# Substitutions in a minibinder against PTS sugar transporter subunit IIA

A methionine on a surface helix lay at the heart of this site on the target, subunit IIA of a PTS sugar transporter from Bacillaceae. An 81-residue minibinder met it with its first and third helices. Every structure and binding outcome here came from computational prediction, and none was measured.

Target sequence: MMTALILAGHDQFPEGLKHTGEFISGSEAGVEICPLHSEESTDTYKEKLLSTINQMDEDAPVIVLCDLIGGTPFKAALEIARSTKKQVRIIAGINLPGLLTGIMLKDSLSVDELVKEIIKETQDSVKAF

Starting binder: MRAEINVLMRVVKEAPIKESRRRLRKRARKAIRRARRLRREGRRLGKEKEYKKIIAMDLVKAIRRAMRVSERDARRLLRER

That methionine, Met104, and neighbouring Leu105 formed a hydrophobic patch, covered by binder Val7, Met57, Val60 and Ile63. Around it, basic binder residues paired with target Asp107, Glu113 and Glu121, while the end of helix 3 rested on the target's terminal Phe129. Each mutant was made from the baseline, meaning the best design so far.

## Alanine 3 to aspartate, glutamate 71 to leucine

Binder Ala3, in helix 1, grazed target Ser25 and Met104. Glu71, in helix 3, lay against target Lys127 and Phe129 and formed a salt bridge with the lysine. The model reported impaired binding for this mutant.

Asp3 hydrogen-bonded to target Ser27, and Leu71 kept the packing without the salt bridge. Binder Arg75 also lost its hydrogen bond to the backbone of target Ala128. These losses may have outweighed the new bond.

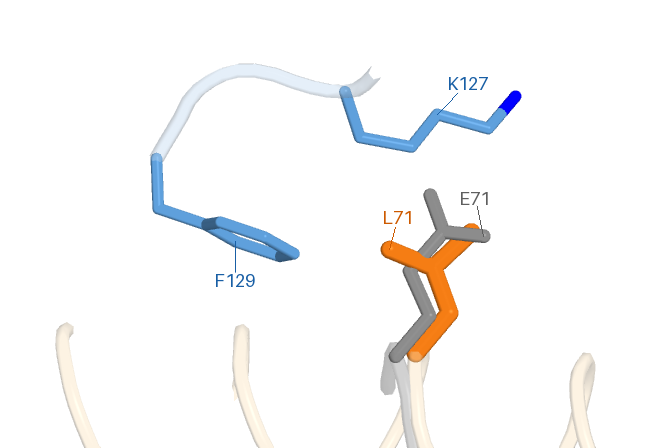
Glutamate 71 to leucine beside target Lys127 and Phe129, with the old side chain gray, the new one orange and target residues blue. Each close-up shows one of several predicted models, with close polar atoms joined by dashes; the text follows the consensus of the predictions, so the two can differ.

## Arginine 64 to asparagine, alanine 74 to aspartate

In helix 3, Arg64 paired with target Glu121 and Ala74 touched target Phe129. With these substitutions, predicted binding ranked alongside the baseline, which was retained.

Asn64 hydrogen-bonded to the same glutamate, perhaps compensating for the lost salt bridge, while Asp74 made no lasting contact.

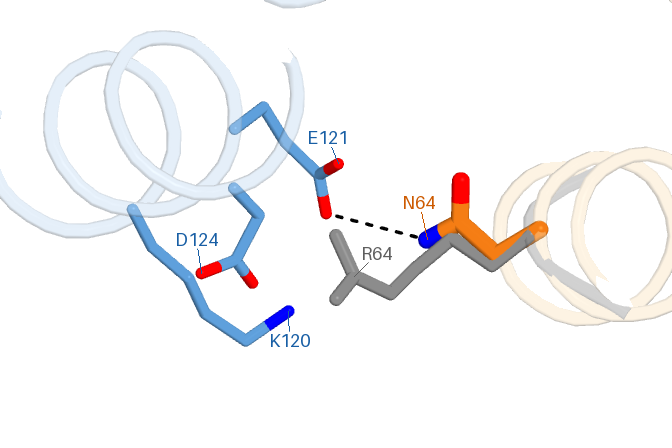
Arginine 64 to asparagine, with target Lys120, Glu121 and Asp124.

## Alanine 3 to tyrosine, glutamate 71 to tryptophan

Aromatic rings replaced the binder's lightly engaged Ala3 and its Glu71, the partner of target Lys127. Per the model, this probably impaired recognition.

Tyr3 contacted target Ser25, Leu100, Ile103 and Met104 and hydrogen-bonded to the backbone of Gly21. Trp71 preserved the packing but could not pair with the lysine. Added surface apparently did not repay the lost charge, though either ring could have been responsible.

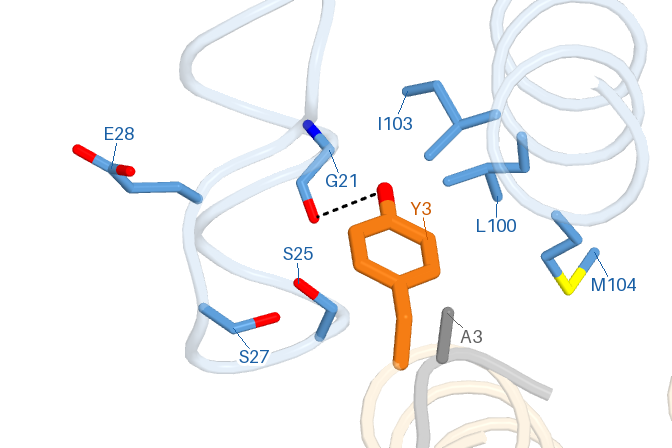
Alanine 3 to tyrosine, with target residues including Gly21, Ser25, Leu100, Ile103 and Met104.

## Alanine 56 to proline, leucine 78 to phenylalanine

On helix 3, Ala56 skimmed target Met104, Leu105 and Ser108, and Leu78 leaned on target Phe129. Our model suggested that the substitutions severely hindered recognition.

The binder could no longer be placed reliably. Proline lacks the amide hydrogen needed within a helix, so distortion at position 56 was the likelier cause.

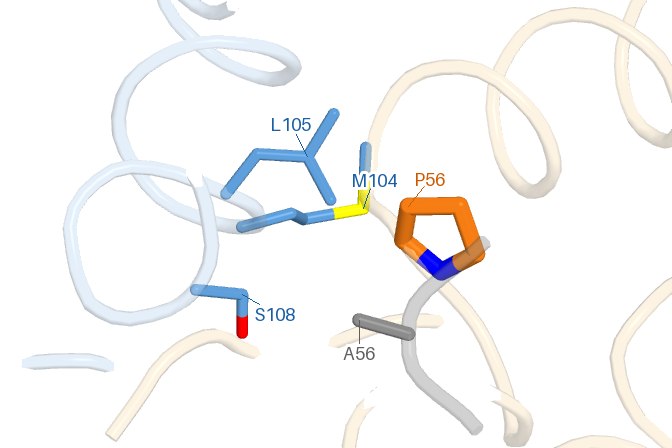
Alanine 56 to proline, laid onto the baseline pose beside target Met104, Leu105 and Ser108.

## Asparagine 6 to aspartate, valine 60 to serine

Asn6 of helix 1 hydrogen-bonded to the backbone of target Ser25, and Val60 of helix 3 covered target Met104 and Leu105. Predicted engagement by this mutant waned sharply.

No trustworthy arrangement emerged. Aspartate lacks asparagine's hydrogen-bond donor, and serine would leave the hydrophobic patch poorly covered, so both were plausible causes.

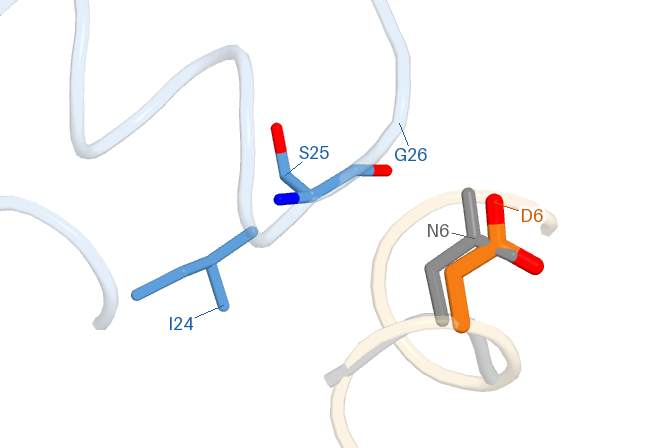
Asparagine 6 to aspartate, with target Ile24, Ser25 and Gly26.

## Alanine 3 to proline, methionine 67 to arginine

Binder Ala3 sat at the edge of target Ser25 and Met104, and Met67, in helix 3, scarcely reached target Glu121. The prediction was a better binder, and this became the baseline.

Arg67 formed a salt bridge with that glutamate, whereas Pro3 only brushed target Ser25, Ile103 and Met104. The charge pair seemed the simpler explanation, although proline is often comfortable in a helix's first turn and may have contributed.

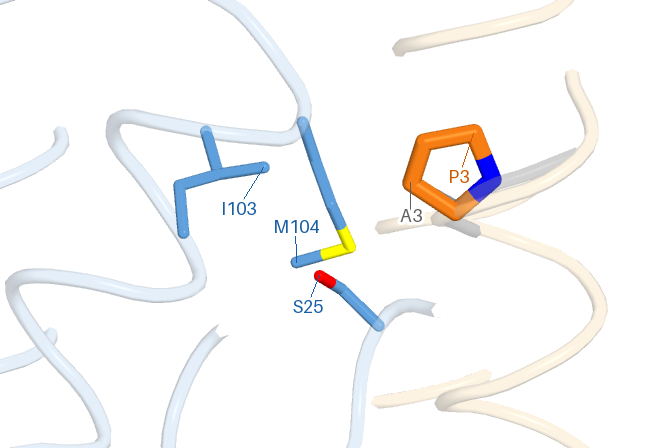
Alanine 3 to proline, with target Ser25, Ile103 and Met104.

## Lysine 52 to threonine, glutamate 71 to serine

Far apart on helix 3, Lys52 and Glu71 formed salt bridges with target Asp107 and Lys127, respectively. The calculation indicated impaired binding.

Thr52 merely grazed target Ser108, Ser71 kept only target Phe129, and binder Arg75 again lost its hydrogen bond. Removing charge pairs at both places probably loosened the helix's hold.

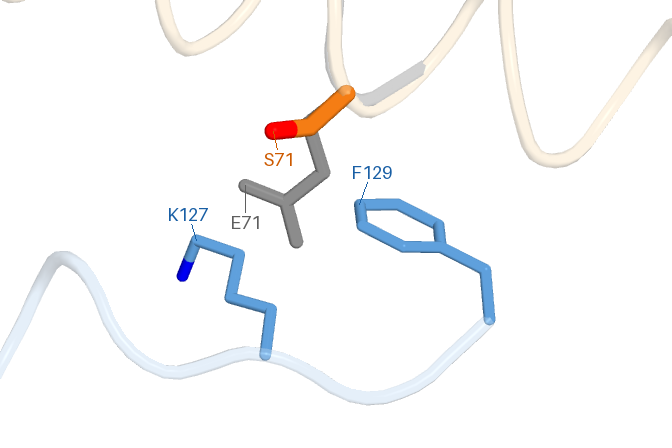
Glutamate 71 to serine, with target Lys127 and Phe129.

## Alanine 15 to valine, alanine 56 to methionine

Ala15 lay in a binder loop without steady target contact, while Ala56 faced target Met104, Leu105 and Ser108. With both enlarged, predicted binding ranked far below the baseline.

Val15 remained unengaged and Met56 made only glancing contacts. Binder Pro3 now touched target Ser27, and binder Val7 came off target Met104, suggesting that the added bulk had shifted helix 1.

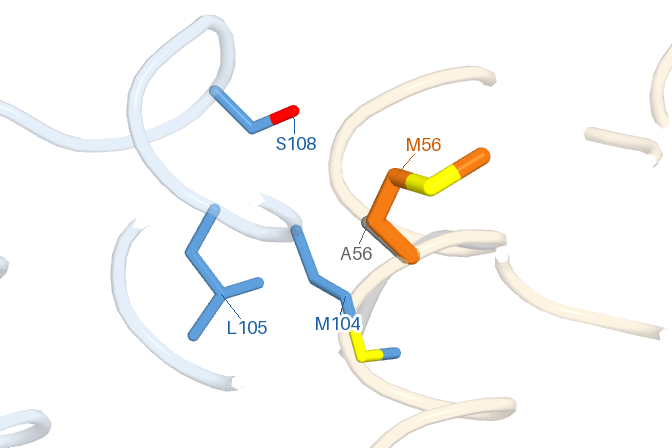
Alanine 56 to methionine, with target Met104, Leu105 and Ser108.

## Arginine 2 to asparagine, lysine 52 to asparagine

Arg2, at the start of helix 1, brushed target Ser25, and binder Lys52 paired with target Asp107. According to the model, the asparagines probably weakened recognition.

Asn2 had no steady partner, Asn52 only skimmed target Ser108, and binder Arg64 stopped resting on target Lys120. A short, neutral amide was probably a poor substitute for lysine opposite the aspartate.

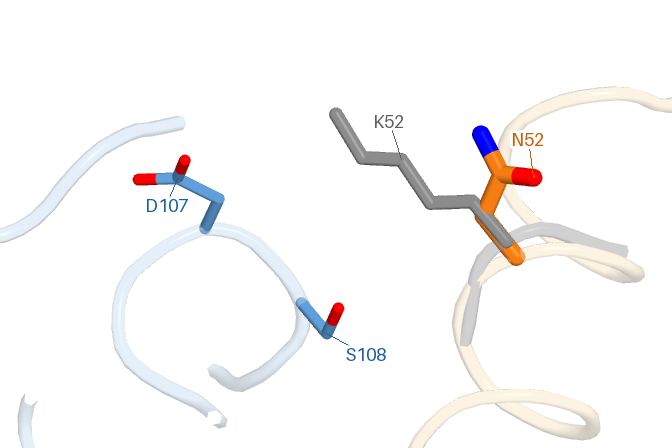
Lysine 52 to asparagine, with target Asp107 and Ser108.

## Lysine 52 to isoleucine, arginine 64 to histidine

In this baseline, binder Arg64 bridged target Glu117 and Glu121 and lay along Lys120, while binder Lys52 held target Asp107. Modelling suggested that replacing both greatly hindered recognition.

Ile52 and His64 made only faint contact, with target Ser108 and Glu121 respectively. Histidine is shorter than arginine and mostly uncharged, so the loss of salt bridges at both positions plausibly explained the drop.

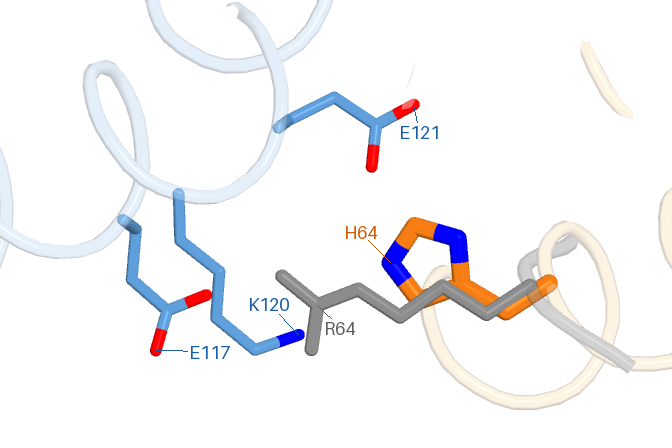
Arginine 64 to histidine, with target Glu117, Lys120 and Glu121.

## Valine 60 to phenylalanine, isoleucine 63 to arginine

Binder Val60 and Ile63 both sat on target Met104, with the valine also covering Leu105. Computed engagement by this mutant waned.

Phe60 extended its contacts to target Thr101 and Glu121, and Arg63 added a salt bridge to the latter while staying on the methionine. Binder Arg10 lost target Ile24, but otherwise the contacts did not explain the decline.

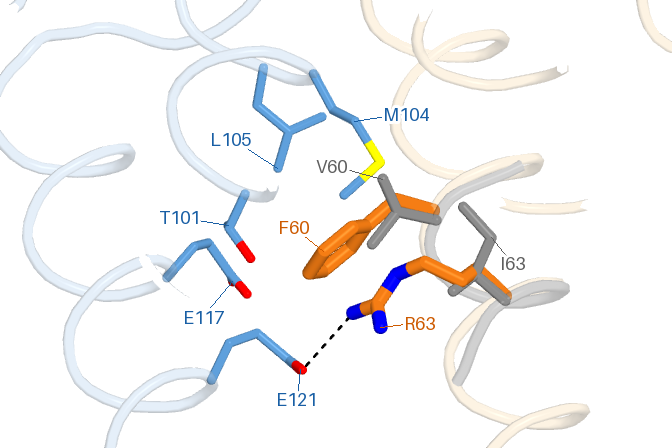
Valine 60 to phenylalanine and isoleucine 63 to arginine, with target Thr101, Met104, Leu105, Glu117 and Glu121.

## Glutamate 4 to glutamine, leucine 78 to serine

Glu4 of helix 1 lay against target Met104, and Leu78 of helix 3 against target Phe129. The result was a better predicted binder, and both substitutions were carried forward.

Gln4 kept the packing and added a hydrogen bond to the methionine's backbone, probably the source of the gain, since an amide can donate to a carbonyl and a carboxylate cannot. Ser78 lost steady contact, and binder Arg75 came near the like-charged target Lys127. Neither substitution was tested alone.

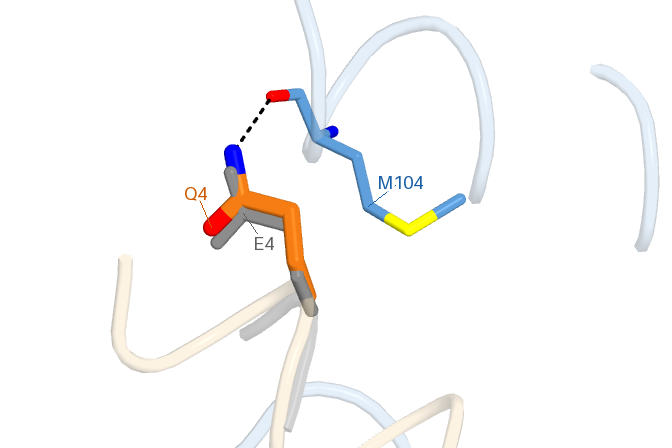
Glutamate 4 to glutamine, with target Met104.

## Alanine 56 to leucine, isoleucine 63 to leucine

Binder Ala56 now grazed target Leu105 and Ser108, while Ile63 still covered target Met104. The model returned severely impaired binding.

Leu56 touched the target only lightly, Leu63 stayed on the methionine, and binder Lys52 lost its packing against target Asp107. These changes were modest for such a fall, though crowding at position 56 would also fit the earlier methionine mutant.

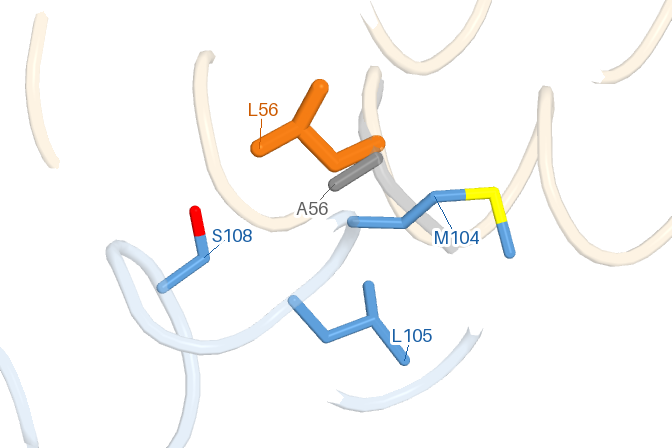
Alanine 56 to leucine, with target Met104, Leu105 and Ser108.

## Lysine 53 to tyrosine, valine 60 to threonine

Lys53 of helix 3 stretched across target Leu109 to pair with Glu113, and binder Val60 sat on the hydrophobic patch. In predicted binding, this mutant ranked far below the baseline.

Its position on the target was too uncertain to interpret. Tyrosine removed a charge and threonine put a hydroxyl at a nonpolar contact, either of which might have been costly.

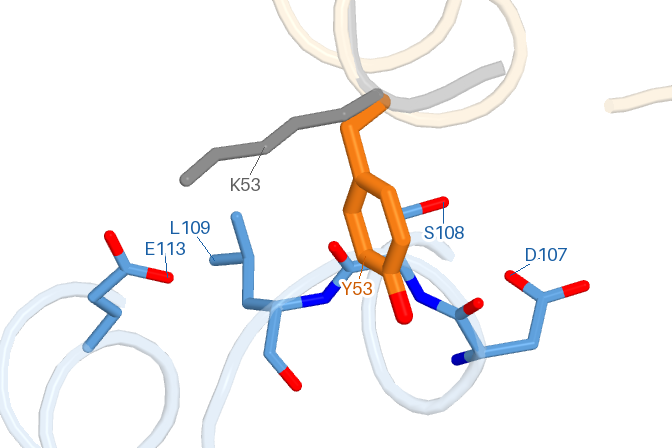
Lysine 53 to tyrosine, laid onto the baseline pose beside target Asp107, Ser108, Leu109 and Glu113.

## Lysine 52 to tyrosine, arginine 64 to histidine

Binder Lys52 engaged target Asp107, and binder Arg64 spanned target Glu117 and Glu121. Per the model, these substitutions probably impaired recognition severely.

No dependable complex was obtained. As in the earlier His64 mutant, losing positive charge opposite an acidic surface was the likely reason.

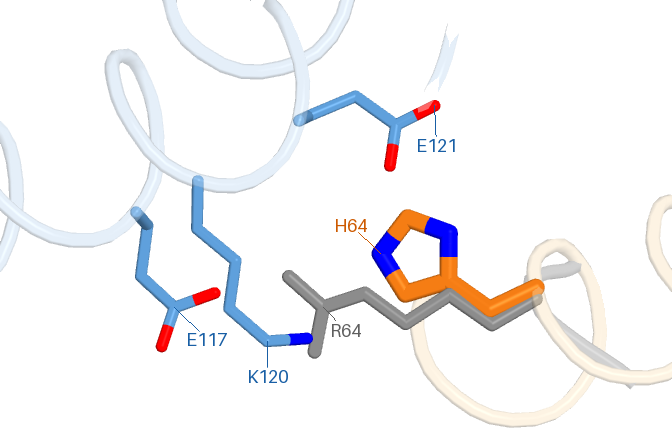
Arginine 64 to histidine, beside target Glu117, Lys120 and Glu121.

## Arginine 2 to valine, glutamine 4 to aspartate

Binder Arg2 lightly touched target Ser25, while Gln4 hydrogen-bonded to the backbone of target Met104. Our model suggested that this pair of substitutions strongly hindered recognition.

Val2 made no lasting contact, and Asp4 stayed against the methionine without the hydrogen bond. Binder Val60 and Lys52 also lost packing on target Met104 and Asp107, respectively. This supported a role for the amide, although the helix's more negative start may also have mattered.

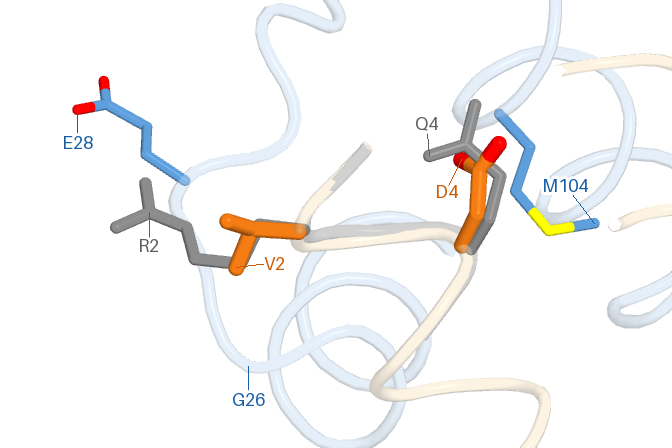
Glutamine 4 to aspartate and arginine 2 to valine, with target Gly26, Glu28 and Met104.

## Lysine 53 to serine, isoleucine 63 to tyrosine

Binder Lys53 contacted target Leu109 and Glu113, and binder Ile63 rested on target Met104. Modelled engagement weakened in this mutant.

Ser53 hydrogen-bonded to the backbone of target Ser108, and Tyr63 to target Glu121. However, the salt bridge to Glu113 disappeared, and binder Arg10, Lys52 and Glu71 lost packing on target Phe23, Asp107 and Phe129, respectively. Such scattered losses hinted that the binder had shifted.

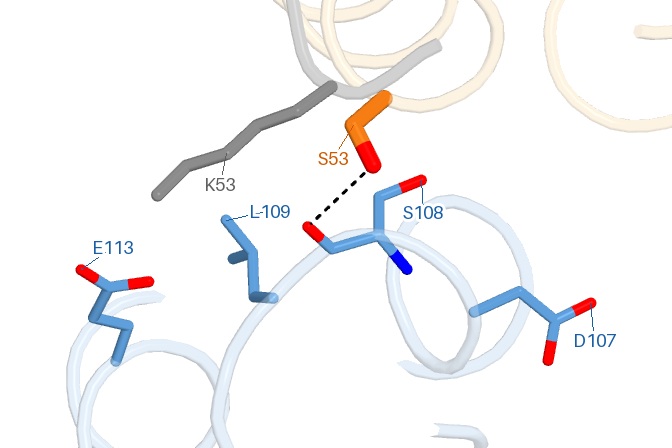
Lysine 53 to serine, with target Asp107, Ser108, Leu109 and Glu113.

## Lysine 52 to valine, arginine 64 to aspartate

These binder positions supplied the salt bridges to target Asp107, Glu117 and Glu121. The prediction was a far worse binder.

The model found no convincing placement. Valine could not pair with a carboxylate, and Asp64 would probably have repelled the glutamates that arginine had attracted.

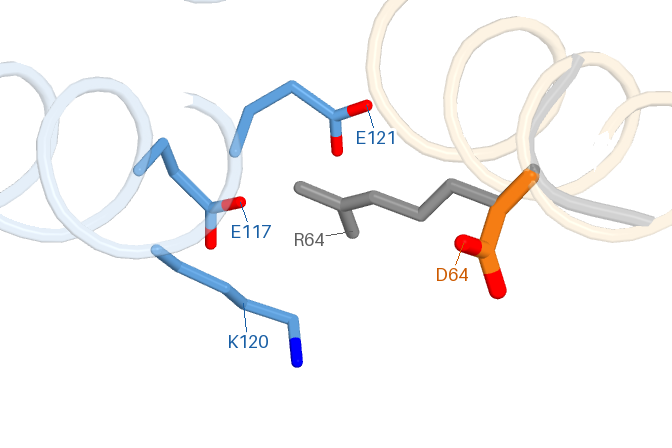
Arginine 64 to aspartate, laid onto the baseline pose beside target Glu117, Lys120 and Glu121.

## The final design and what the target wanted

The best design combined alanine 3 to proline, glutamate 4 to glutamine, methionine 67 to arginine and leucine 78 to serine. Its interface was confidently modelled, and its predicted binding ranked far above the start.

Final binder: MRPQINVLMRVVKEAPIKESRRRLRKRARKAIRRARRLRREGRRLGKEKEYKKIIAMDLVKAIRRARRVSERDARRLSRER

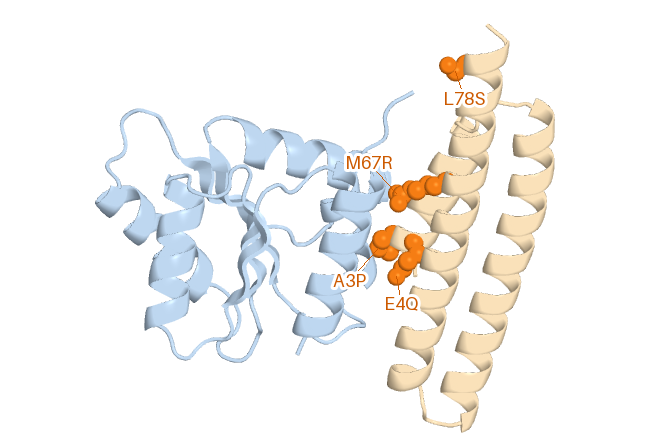
The final complex, with the target pale blue, the binder pale orange and side chains that differ from the start as orange spheres.

The predictions favored compact hydrophobic cover for target Met104 and Leu105, supplied by binder Val7, Met57, Val60 and Ile63, with a small alanine at 56. On helix 1 they favored amides, Gln4 and Asn6, able to hydrogen-bond to the target's backbone. Around this centre they favored long, complementary charges: binder Lys52 opposite target Asp107, Lys53 opposite Glu113, Arg64 opposite Glu117 and Glu121, Arg67 opposite Glu121, and Glu71 opposite Lys127. Binder Glu71, Ala74 and Arg75 covered target Phe129 without help from position 78.

Because substitutions came in pairs, these assignments remained inferences. Taken together, the predictions argued against bulk or proline at binder position 56, polar or aromatic residues at 60, large replacements at 63, acids at 4, 6 or 64, and removal of the charges at 52, 53 or 71, even when new contacts appeared elsewhere.